Design review of a nanobody against a Cry22Aa Ig-like domain-containing protein

The target was a pesticidal crystal protein Cry22Aa Ig-like domain-containing protein from Bacillota, possibly represented here by just one domain.

Target sequence: MELSEREQEILKLYRADKKRKRKKRITLIMLLLLLSIGGYGVYRYVQSMPTAPKEKIEEKPTDTVKPNITLTTEKIEIFKGEDIAYEKYIKEAMDDKDGDLSEKVNFNKIDANEVGEYEVHYRVKDKAGNESSATLKVVVKEKEKPKEKPKEEVVEQPVQQVPQQEQQQTLPPQPQPAPPVTKYFMFTDGYTMDNVTSACQNELVASGRAGVCTPIQDASGIYTGMRLDLY

The site consisted mainly of β-strands and nearby loops rich in charged and polar side chains. The binder was a 116-residue nanobody, numbered sequentially along its chain.

Starting design: QVQLQESGGGLVQPGGSLRLSCAASGDISRLYSTGWYRQSPGKQRELVATIWNDGGTYHVYSVKGRFTISRENAKNAWYLQMNSLKPEDTGVYYCHAADRGGRLSWGQGTQVTVSS

Predicted structure:
């Protein structure tokens, strides 16, 4: 069954046009479907997000997970060279979920060979990794330093008048220090790996100001010197 | 004992941010703990945050989520990033450290003022 040449041409054009319209419609449908899928995904994501209005919810959850550690005292005094029974000062180390953690408490040991103030940090983690800390202050005293007290002629009072005069002097409204200063200690200026840190630190100390010494590297990571920033 | 010096204090509005720095005179990799205390007007000095030589941190409840302590041994320094500052955060901030023998060192203090 053969159509005329003209009729075949018209059919081809008609089918091509219909095919284009169908492809456009399919493309539009696919685009709308993608938008719907994307929109549904965003909707589900938003639905799964914790609603911020539940900040009051925190009023409870986290603090019940964190372990609780308490000491028998906050401060002890010992003489130089005395040993400390560190575990004696742990009163309680408990977690809501993990129970008694007393045997899992870690602490630093102090070197009580010099008079001064020291801290022992008692640290404990639960199984979730939440950590708590309690601090024991240890004052190490000189045994038999009576001269500081025995003789009545101990007139010593005066010295203390210079307590740390800045003593809580939350004074001046604004500690606006001098303008920041930057200084460089470069190997191209004759410094070396062996002396550059000391040179920077000496300048920092001599300035009498707060500051920091920072190593400098070029883009290739080659160490080139030190930078001093004075605040 | 190592010498400590704070810097970075200032005056900011509520909701503002500040970063405090503590510079140490010696190698801080030998320090067991490094941290920050603060003293508000009329109050006792209180702990704010601690970072230990193993990288563990502790923040007091009142600053948790707003303040972050960090430590850079290579720079002989540690820091307190203070975000979402409140008037109650006003005070003198002191850095402090304990060496491996537990001996304390203190800085001189830097003023932080949060006020409109």
């Amino acid at each position: 069954m053969e159509l005329s040449e003209r009729e075949q041409e018209i059919l081809k054009l008609y089918r091509a046009d219909k095919k284009r319209k169908r492809k456009k419609r399919i493309t539009l449908i696919m685009l709308l479907l993608l938008l719907s899928i994307g929109g549904y995904g965003v909707y589900r994501y938003v639905q799964s997000m914790p609603t911020a209005p539940k900040e009051k919810i925190e009023e409870k959850p986290t603090d019940t997970v964190k372990p609780n550690i308490t000491l028998t005292t906050e401060k002890i005094e010992i003489f130089k060279g005395e040993d400390i029974a560190y575990e004696k000062y742990i009163k309680e180390a408990m977690d809501d979920k993990d129970g008694d953690l007393s045997e899992k408490v870690n602490f630093n040991k102090i070197d009580a060979n010099e008079v001064g103030e020291y801290e022992v940090h008692y640290r404990v983690k639960d199984k979730a990794g939440n950590e708590s800390s309690a601090t024991l202050k240890v004052v190490v005293k000189e045994k038999e330093k009576p001269k500081e007290k025995p003789k009545e002629e101990v007139v010593e009072q005066p010295v203390q008048q210079v307590p740390q005069q800045e003593q809580q002097q939350t004074l001046p409204p604004q500690p606006q220090p001098a303008p920041p200063v930057t200084k460089y200690f470069m190997f191209t200026d004759g410094y070396t790996m062996d002396n550059v840190t000391s040179a920077c630190q000496n300048e920092l100390v001599a300035s009498g100001r707060a500051g920091v010494c920072t190593p400098i590297q070029d883009a290739s990571g080659i160490y080139t010197g030190m930078r001093l920033d004075l605040y | 004992q190592v010498q400590l010096q704070e810097s970075g204090g200032g005056l900011v509005q509520p909701g503002g941010s500040l970063r405090l720095s503590c510079a140490a005179s010696g190698d801080i990799s030998r320090l067991y703990s490094t941290g920050w205390y603060r003293q508000s007007p009329g109050k006792q000095r209180e702990l704010v945050a601690t970072i230990w030589n193993d990288g563990g941190t502790y923040h007091v409840y009142s600053v948790k989520g707003r303040f972050t302590i960090s430590r850079e041994n290579a720079k002989n320094a540690w820091y307190l990033q203070m975000n979402s500052l409140k008037p109650e955060d006003t005070g003198v901030y002191y850095c402090h450290a304990a060496d491996r023998g537990g001996r304390l060192s203190w800085g001189q203090g830097t003023q932080v003022t949060v006020s409109s």

At the outset, the binder's CDR3 made backbone hydrogen bonds with target Asp111, Glu117 and Glu119. In CDR1, Tyr32 rested against target Asn108 and His121, while in CDR2, Trp52 lay across target His121, Arg123 and Ser133, and Asp54 formed a salt bridge with that arginine. All structures and outcomes here were computed, and none was confirmed by experiment.

Step 1. The mutation p.Gly102Trp placed a bulky indole in CDR3, where the glycine had made a backbone-to-backbone hydrogen bond with target Glu119. Predicted binding was far weaker, and the starting design remained the current lead. No reliable pose emerged. Backbone pairing brings two chains very close, so there was probably no room for a large side chain.

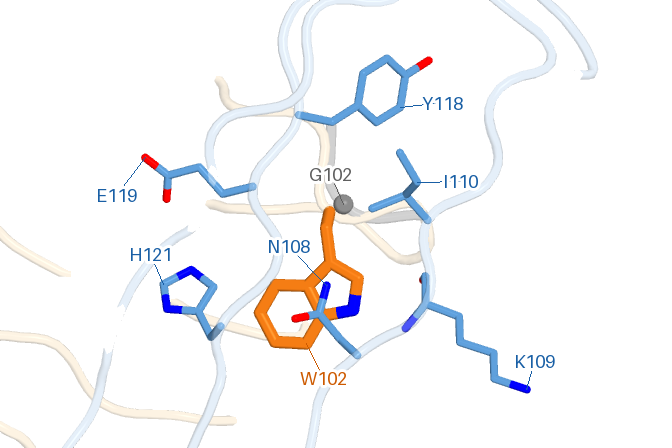
The p.Gly102Trp site near target Asn108, Ile110, Tyr118 and Glu119, with the old residue in gray, the new side chain in orange and target residues in blue. Only one of the repeated predictions is pictured each time, with dashes for its possible hydrogen bonds; the discussion ignores those that don't recur across predictions.

Step 2. In CDR3, p.Leu104Tyr replaced a leucine that had paired with the backbone of target Glu117 and lain against Glu117, Tyr118 and Glu119. The modelled interface improved, making this variant the current lead. Tyrosine covered the same residues and hydrogen-bonded to Glu117. The pose shifted, and binder His96 took over from Tyr37 in bonding to target Glu119. Binder Trp52 traded target His121 for Glu131, binder Tyr58 reached target Lys66, and binder Arg103 lost its bond to target Val115. A broad, flat ring may have suited the strand surface better than a branched side chain.

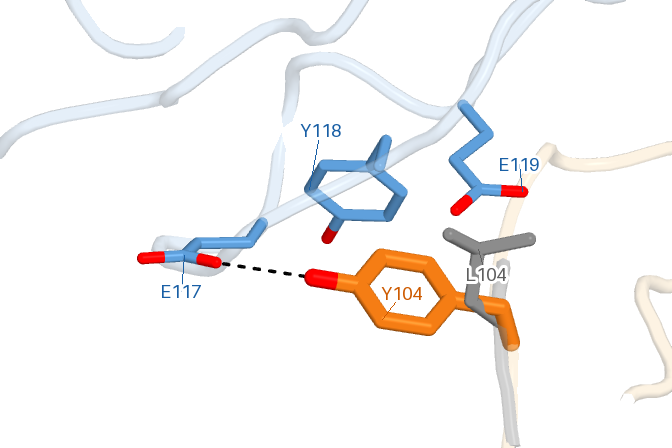
The mutation p.Leu104Tyr beside target Glu117, Tyr118 and Glu119.

Step 3. Two tyrosines changed in p.Tyr58Lys + p.Tyr104Phe. The first, in CDR2, had touched target Lys66, Glu131 and Ser132, and the second had covered target Glu117 to Glu119, bonding to Glu117. Predicted affinity was essentially unchanged, and neither mutation was kept. In a shifted pose, Lys58 touched target Ser132 and hydrogen-bonded to Ser133, while binder Tyr32 reached target Arg123. Phe104 retained the packing without the hydrogen bond. This suggested that the ring mattered more than its hydroxyl, although the two mutations could have offset each other.

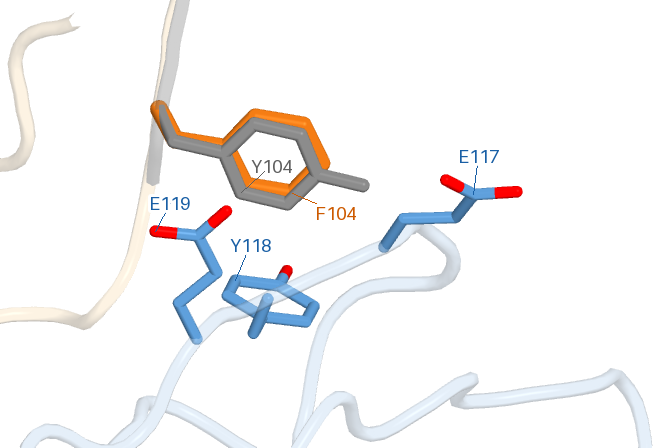
The mutation p.Tyr104Phe with target Glu117, Tyr118 and Glu119.

Step 4. The pair p.Trp52Gln + p.Gly102Thr exchanged the CDR2 indole lying on target Arg123, Glu131 and Ser133, along with the glycine paired with target Glu119. The modelled interface deteriorated sharply, so the current lead stood. The variant could not be placed with confidence. Lost aromatic packing and crowding by a β-branched threonine were both plausible causes, and this step could not separate them.

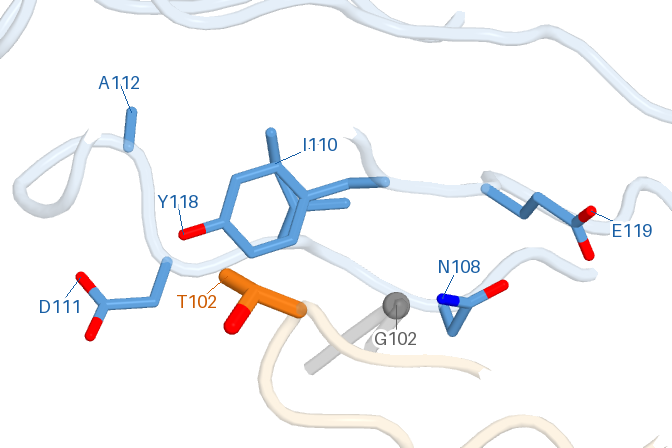
The p.Gly102Thr site among target Asn108, Ile110, Asp111, Tyr118 and Glu119.

Step 5. Both mutations in p.Gly102Thr + p.Tyr104Arg fell in CDR3, at the glycine bonded to target Glu119 and the ring spanning target Glu117 to Glu119. Predicted affinity was much lower, and the pair was dropped. There was no dependable pose to inspect. Arginine might seem a natural partner for two glutamates, but any attraction apparently failed to make up for crowding at position 102, loss of the ring, or both.

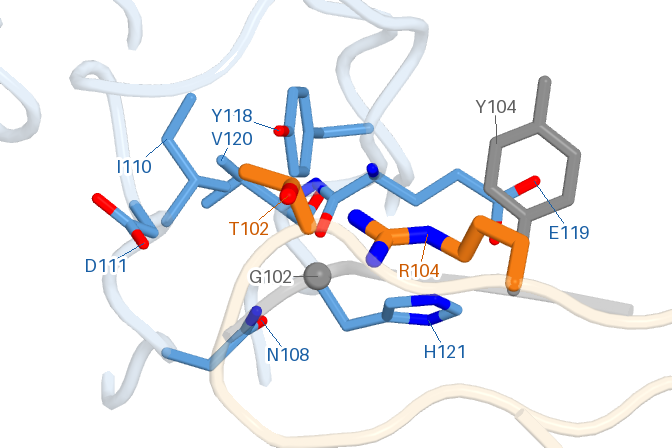
The mutations p.Gly102Thr + p.Tyr104Arg near target Asp111, Tyr118, Glu119 and His121.

Step 6. In CDR1, p.Ser33Trp enlarged a serine that had only grazed target His121. The change was expected to enhance affinity and was carried forward. Trp33 both packed against His121 and hydrogen-bonded to it. An imidazole offers a flat face as well as nitrogens for hydrogen bonding, and the gain probably came from a side chain long enough to engage it.

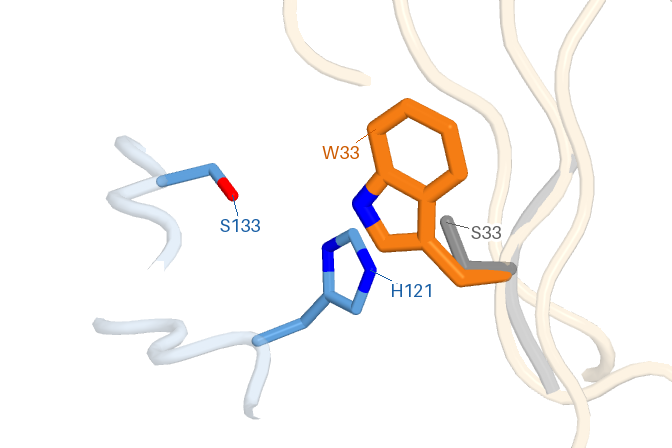
The mutation p.Ser33Trp beside target His121 and Ser133.

Step 7. With p.Asp99Trp, an indole replaced a CDR3 aspartate that had made marginal contact with target Asn108. Predicted binding was weaker, so the aspartate stayed. Tryptophan likewise only brushed Asn108, though the pose moved and binder Arg103 gained a hydrogen bond to target Tyr118. These contacts did not explain the decline.

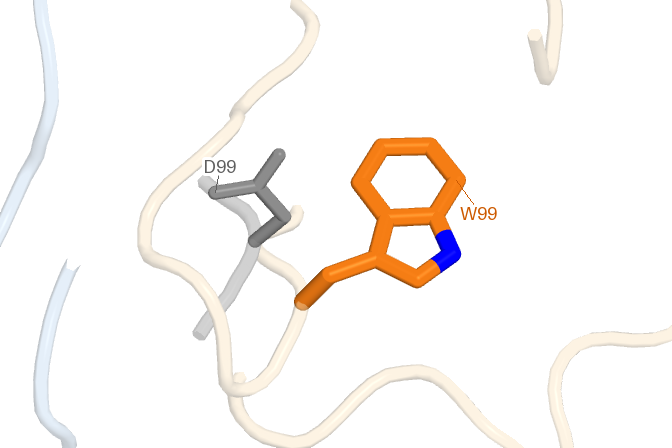
The mutation p.Asp99Trp, with no target residue near enough to be drawn.

Step 8. The combination p.Ala98Val + p.Tyr104Asn altered a CDR3 alanine lightly touching target Glu119 and His121, and the tyrosine lying along target Glu117 to Glu119. Together they were expected to reduce affinity greatly, and the current lead was retained. No trustworthy pose was obtained. Asparagine could hardly cover as much strand as a ring, which made it a reasonable suspect, but neither mutation was tested alone.

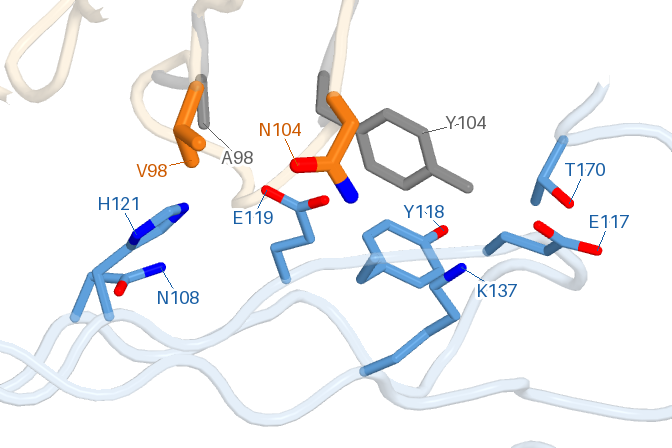
The mutations p.Ala98Val + p.Tyr104Asn with target Glu117, Tyr118, Glu119 and His121.

Step 9. The single mutation p.Trp52Asp put a short acid where the indole had contacted target Arg123, Glu131 and Ser133. Predicted affinity fell steeply, and tryptophan was kept. The binder had no well-defined placement. Although aspartate could in principle pair with Arg123, it probably sacrificed a wide packing surface and may also have been repelled by Glu131.

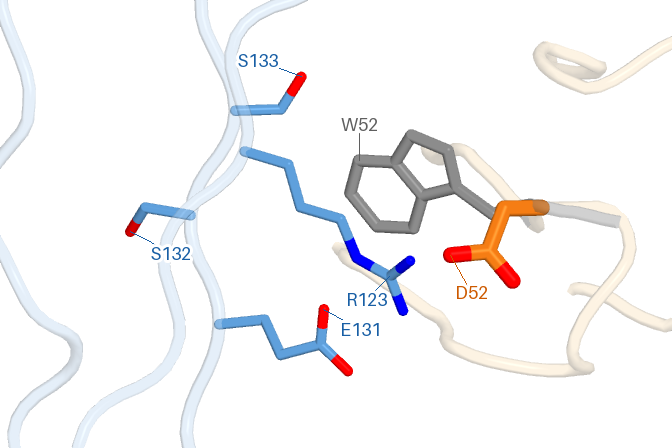
The mutation p.Trp52Asp facing target Arg123, Glu131, Ser132 and Ser133.

Step 10. In p.Arg100Tyr + p.Tyr104Asn, the CDR3 arginine had bonded through its backbone to target Asn108, while the tyrosine had rested on target Glu117 to Glu119. The modelled interface deteriorated severely, and neither change was adopted. No credible pose resulted. Asn104 was shared with step 8, which added to the suspicion that losing the ring was costly without ruling out an effect of Tyr100.

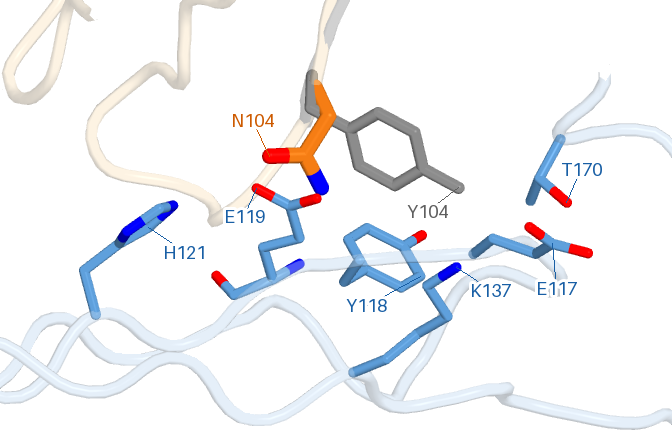
The mutation p.Tyr104Asn near target Glu117, Tyr118, Glu119 and Lys137.

Step 11. In CDR2, p.Gly56Arg added a long, positive side chain to a glycine at the fringe of target Arg123 and Glu131. Predicted binding was much weaker, leaving the current lead in place. The pose was too uncertain to interpret. Bulk, repulsion from Arg123 or loss of a backbone shape peculiar to glycine could each have contributed.

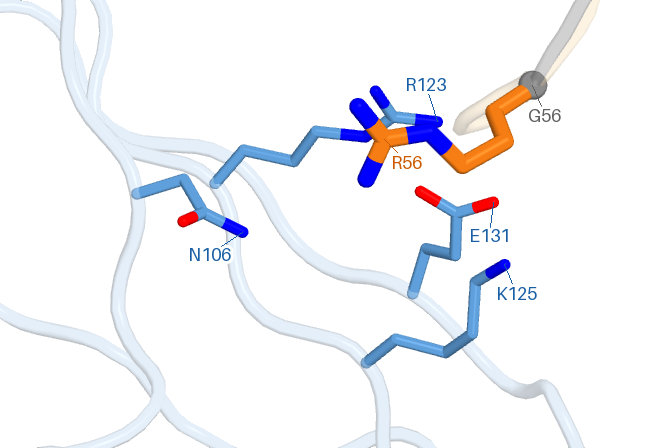
The p.Gly56Arg site with target Asn106, Arg123, Lys125 and Glu131.

Step 12. The mutation p.Gly56Ser gave a small polar side chain to the same glycine, which had scarcely contacted target Arg123 and Glu131. Predicted affinity was again far lower, and glycine remained. The binder shifted, with Ser56 only skimming target Arg123, Lys125 and Glu131, so the contacts offered little explanation. Since both a small neutral residue and a large charged one fared badly, the loop probably depended on glycine's compactness or backbone freedom.

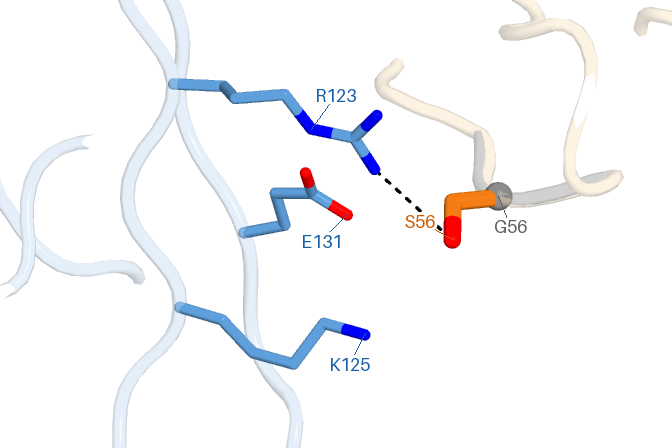
The p.Gly56Ser site beside target Arg123, Lys125 and Glu131.

Step 13. With p.Tyr104Ser, a small hydroxyl-bearing residue replaced the tyrosine that had bonded to target Glu117 and covered Glu117 to Glu119. This was expected to reduce affinity and was not carried forward. Ser104 hydrogen-bonded to Glu119 and packed against that residue alone. As the pose adjusted, binder Trp33 reached target Asn108 and binder Trp52 reached target His121. These gains apparently could not replace the ring's coverage of the strand.

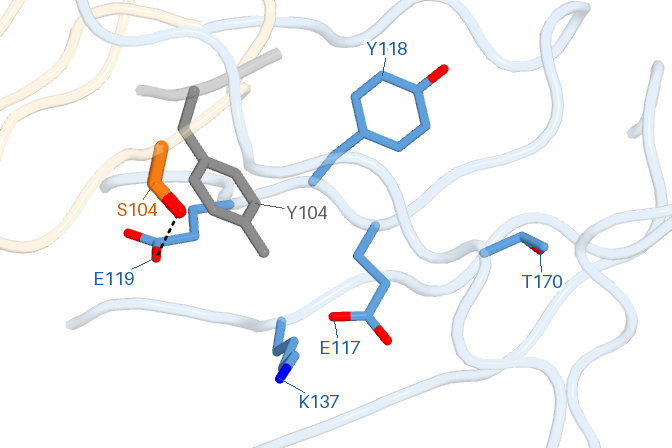
The mutation p.Tyr104Ser with target Glu117, Tyr118, Glu119, Lys137 and Thr170.

Step 14. In CDR2, p.Tyr58Asp substituted an acid for a tyrosine that by then lay against target Glu131 and Ser132. Predicted binding was stronger, and the variant became the current lead. Asp58 preserved both contacts, formed a salt bridge with target Lys66, and hydrogen-bonded to the backbone and side chain of target Ser133. Binder framework residue Tyr61 also packed against Lys66 and bonded to its backbone, while binder Arg103 lost its salt bridge with target Glu114. Lysine had reached Ser133 in step 3 without a net gain, albeit alongside another mutation, so charge pairing with Lys66 seemed the likeliest advantage.

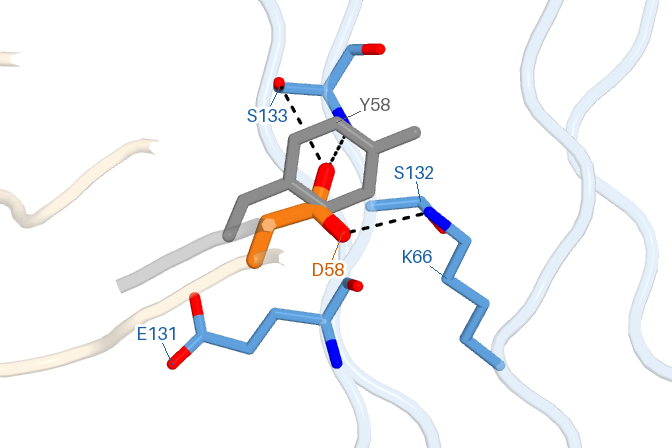
The mutation p.Tyr58Asp among target Lys66, Glu131, Ser132 and Ser133.

Step 15. The pair p.Trp33Asn + p.Ala98Val changed two neighbours of target His121. The tryptophan had packed against it and bonded to it, whereas the alanine had only just reached it and target Glu119. The modelled interface improved, and both mutations entered the current lead. Asn33 maintained the packing and hydrogen bond, and Val98 now pressed against His121 too. In the shifted pose, binder Tyr32 touched target Phe107 and bonded to the backbones of Phe107 and Asn108, while binder Arg100 lost its bond to Asn108. Two medium-sized residues may have fitted around the histidine better than one large and one tiny one, though neither could be credited alone. Valine's presence here also pointed toward Asn104 as the problem in step 8.

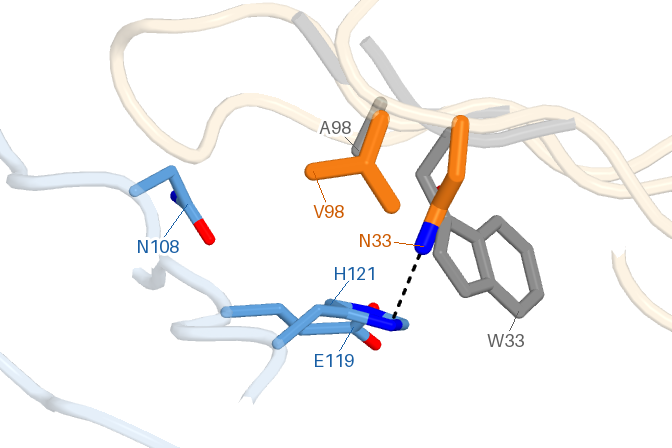
The mutations p.Trp33Asn + p.Ala98Val with target Asn108, Glu119 and His121.

Step 16. The mutation p.Gly102Gln introduced a flexible polar side chain at the glycine paired with the backbone of target Glu119. Predicted affinity dropped greatly, and the change was discarded. No convincing pose was found. As with tryptophan in step 1, the likely cause was a side chain obstructing the close approach of the two backbones.

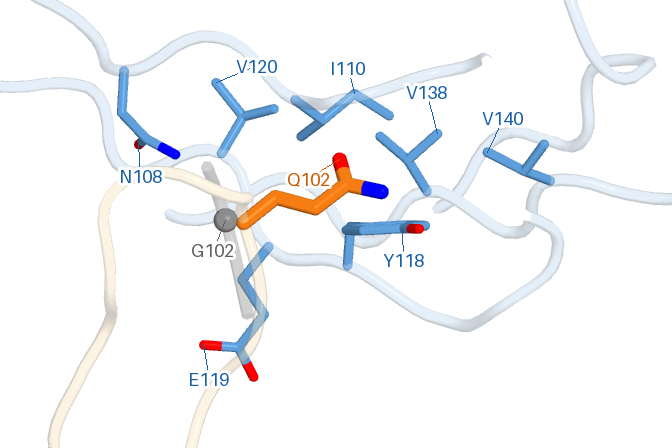
The p.Gly102Gln site near target Ile110, Tyr118, Glu119 and Val120.

The best design overall came from step 15 and differed from the start by p.Ser33Asn + p.Tyr58Asp + p.Ala98Val + p.Leu104Tyr. Its predicted binding was far stronger than the starting design's, and its interface was modelled with confidence.

Final design: QVQLQESGGGLVQPGGSLRLSCAASGDISRLYNTGWYRQSPGKQRELVATIWNDGGTDHVYSVKGRFTISRENAKNAWYLQMNSLKPEDTGVYYCHAVDRGGRYSWGQGTQVTVSS

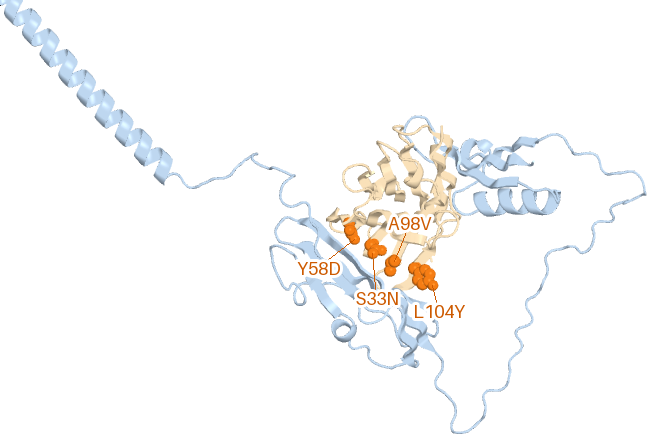
The whole final complex, with the target in pale blue, the binder in pale orange and the side chains that differ from the start as orange spheres.

The predictions favored a binder that lay close along target Glu117 to Glu119, with glycine at position 102 for backbone pairing and an aromatic ring at 104 for coverage. Around target His121, they favored a side chain at binder position 33 able to pack and hydrogen-bond, with Asn33 plus Val98 the best combination tried and Tyr32 alongside. In CDR2, they preferred Trp52 against target Arg123, glycine at 56, and aspartate at 58 to engage target Lys66 and Ser133. Binder Asp54 and His96 supplied further polar contacts but were never varied.

The changes to avoid, according to the predictions, were side chains at binder positions 56 and 102, small polar replacements for the rings at 52 and 104, and tryptophan at 99. Added bulk or charge appeared useful only where it found a definite partner on the target.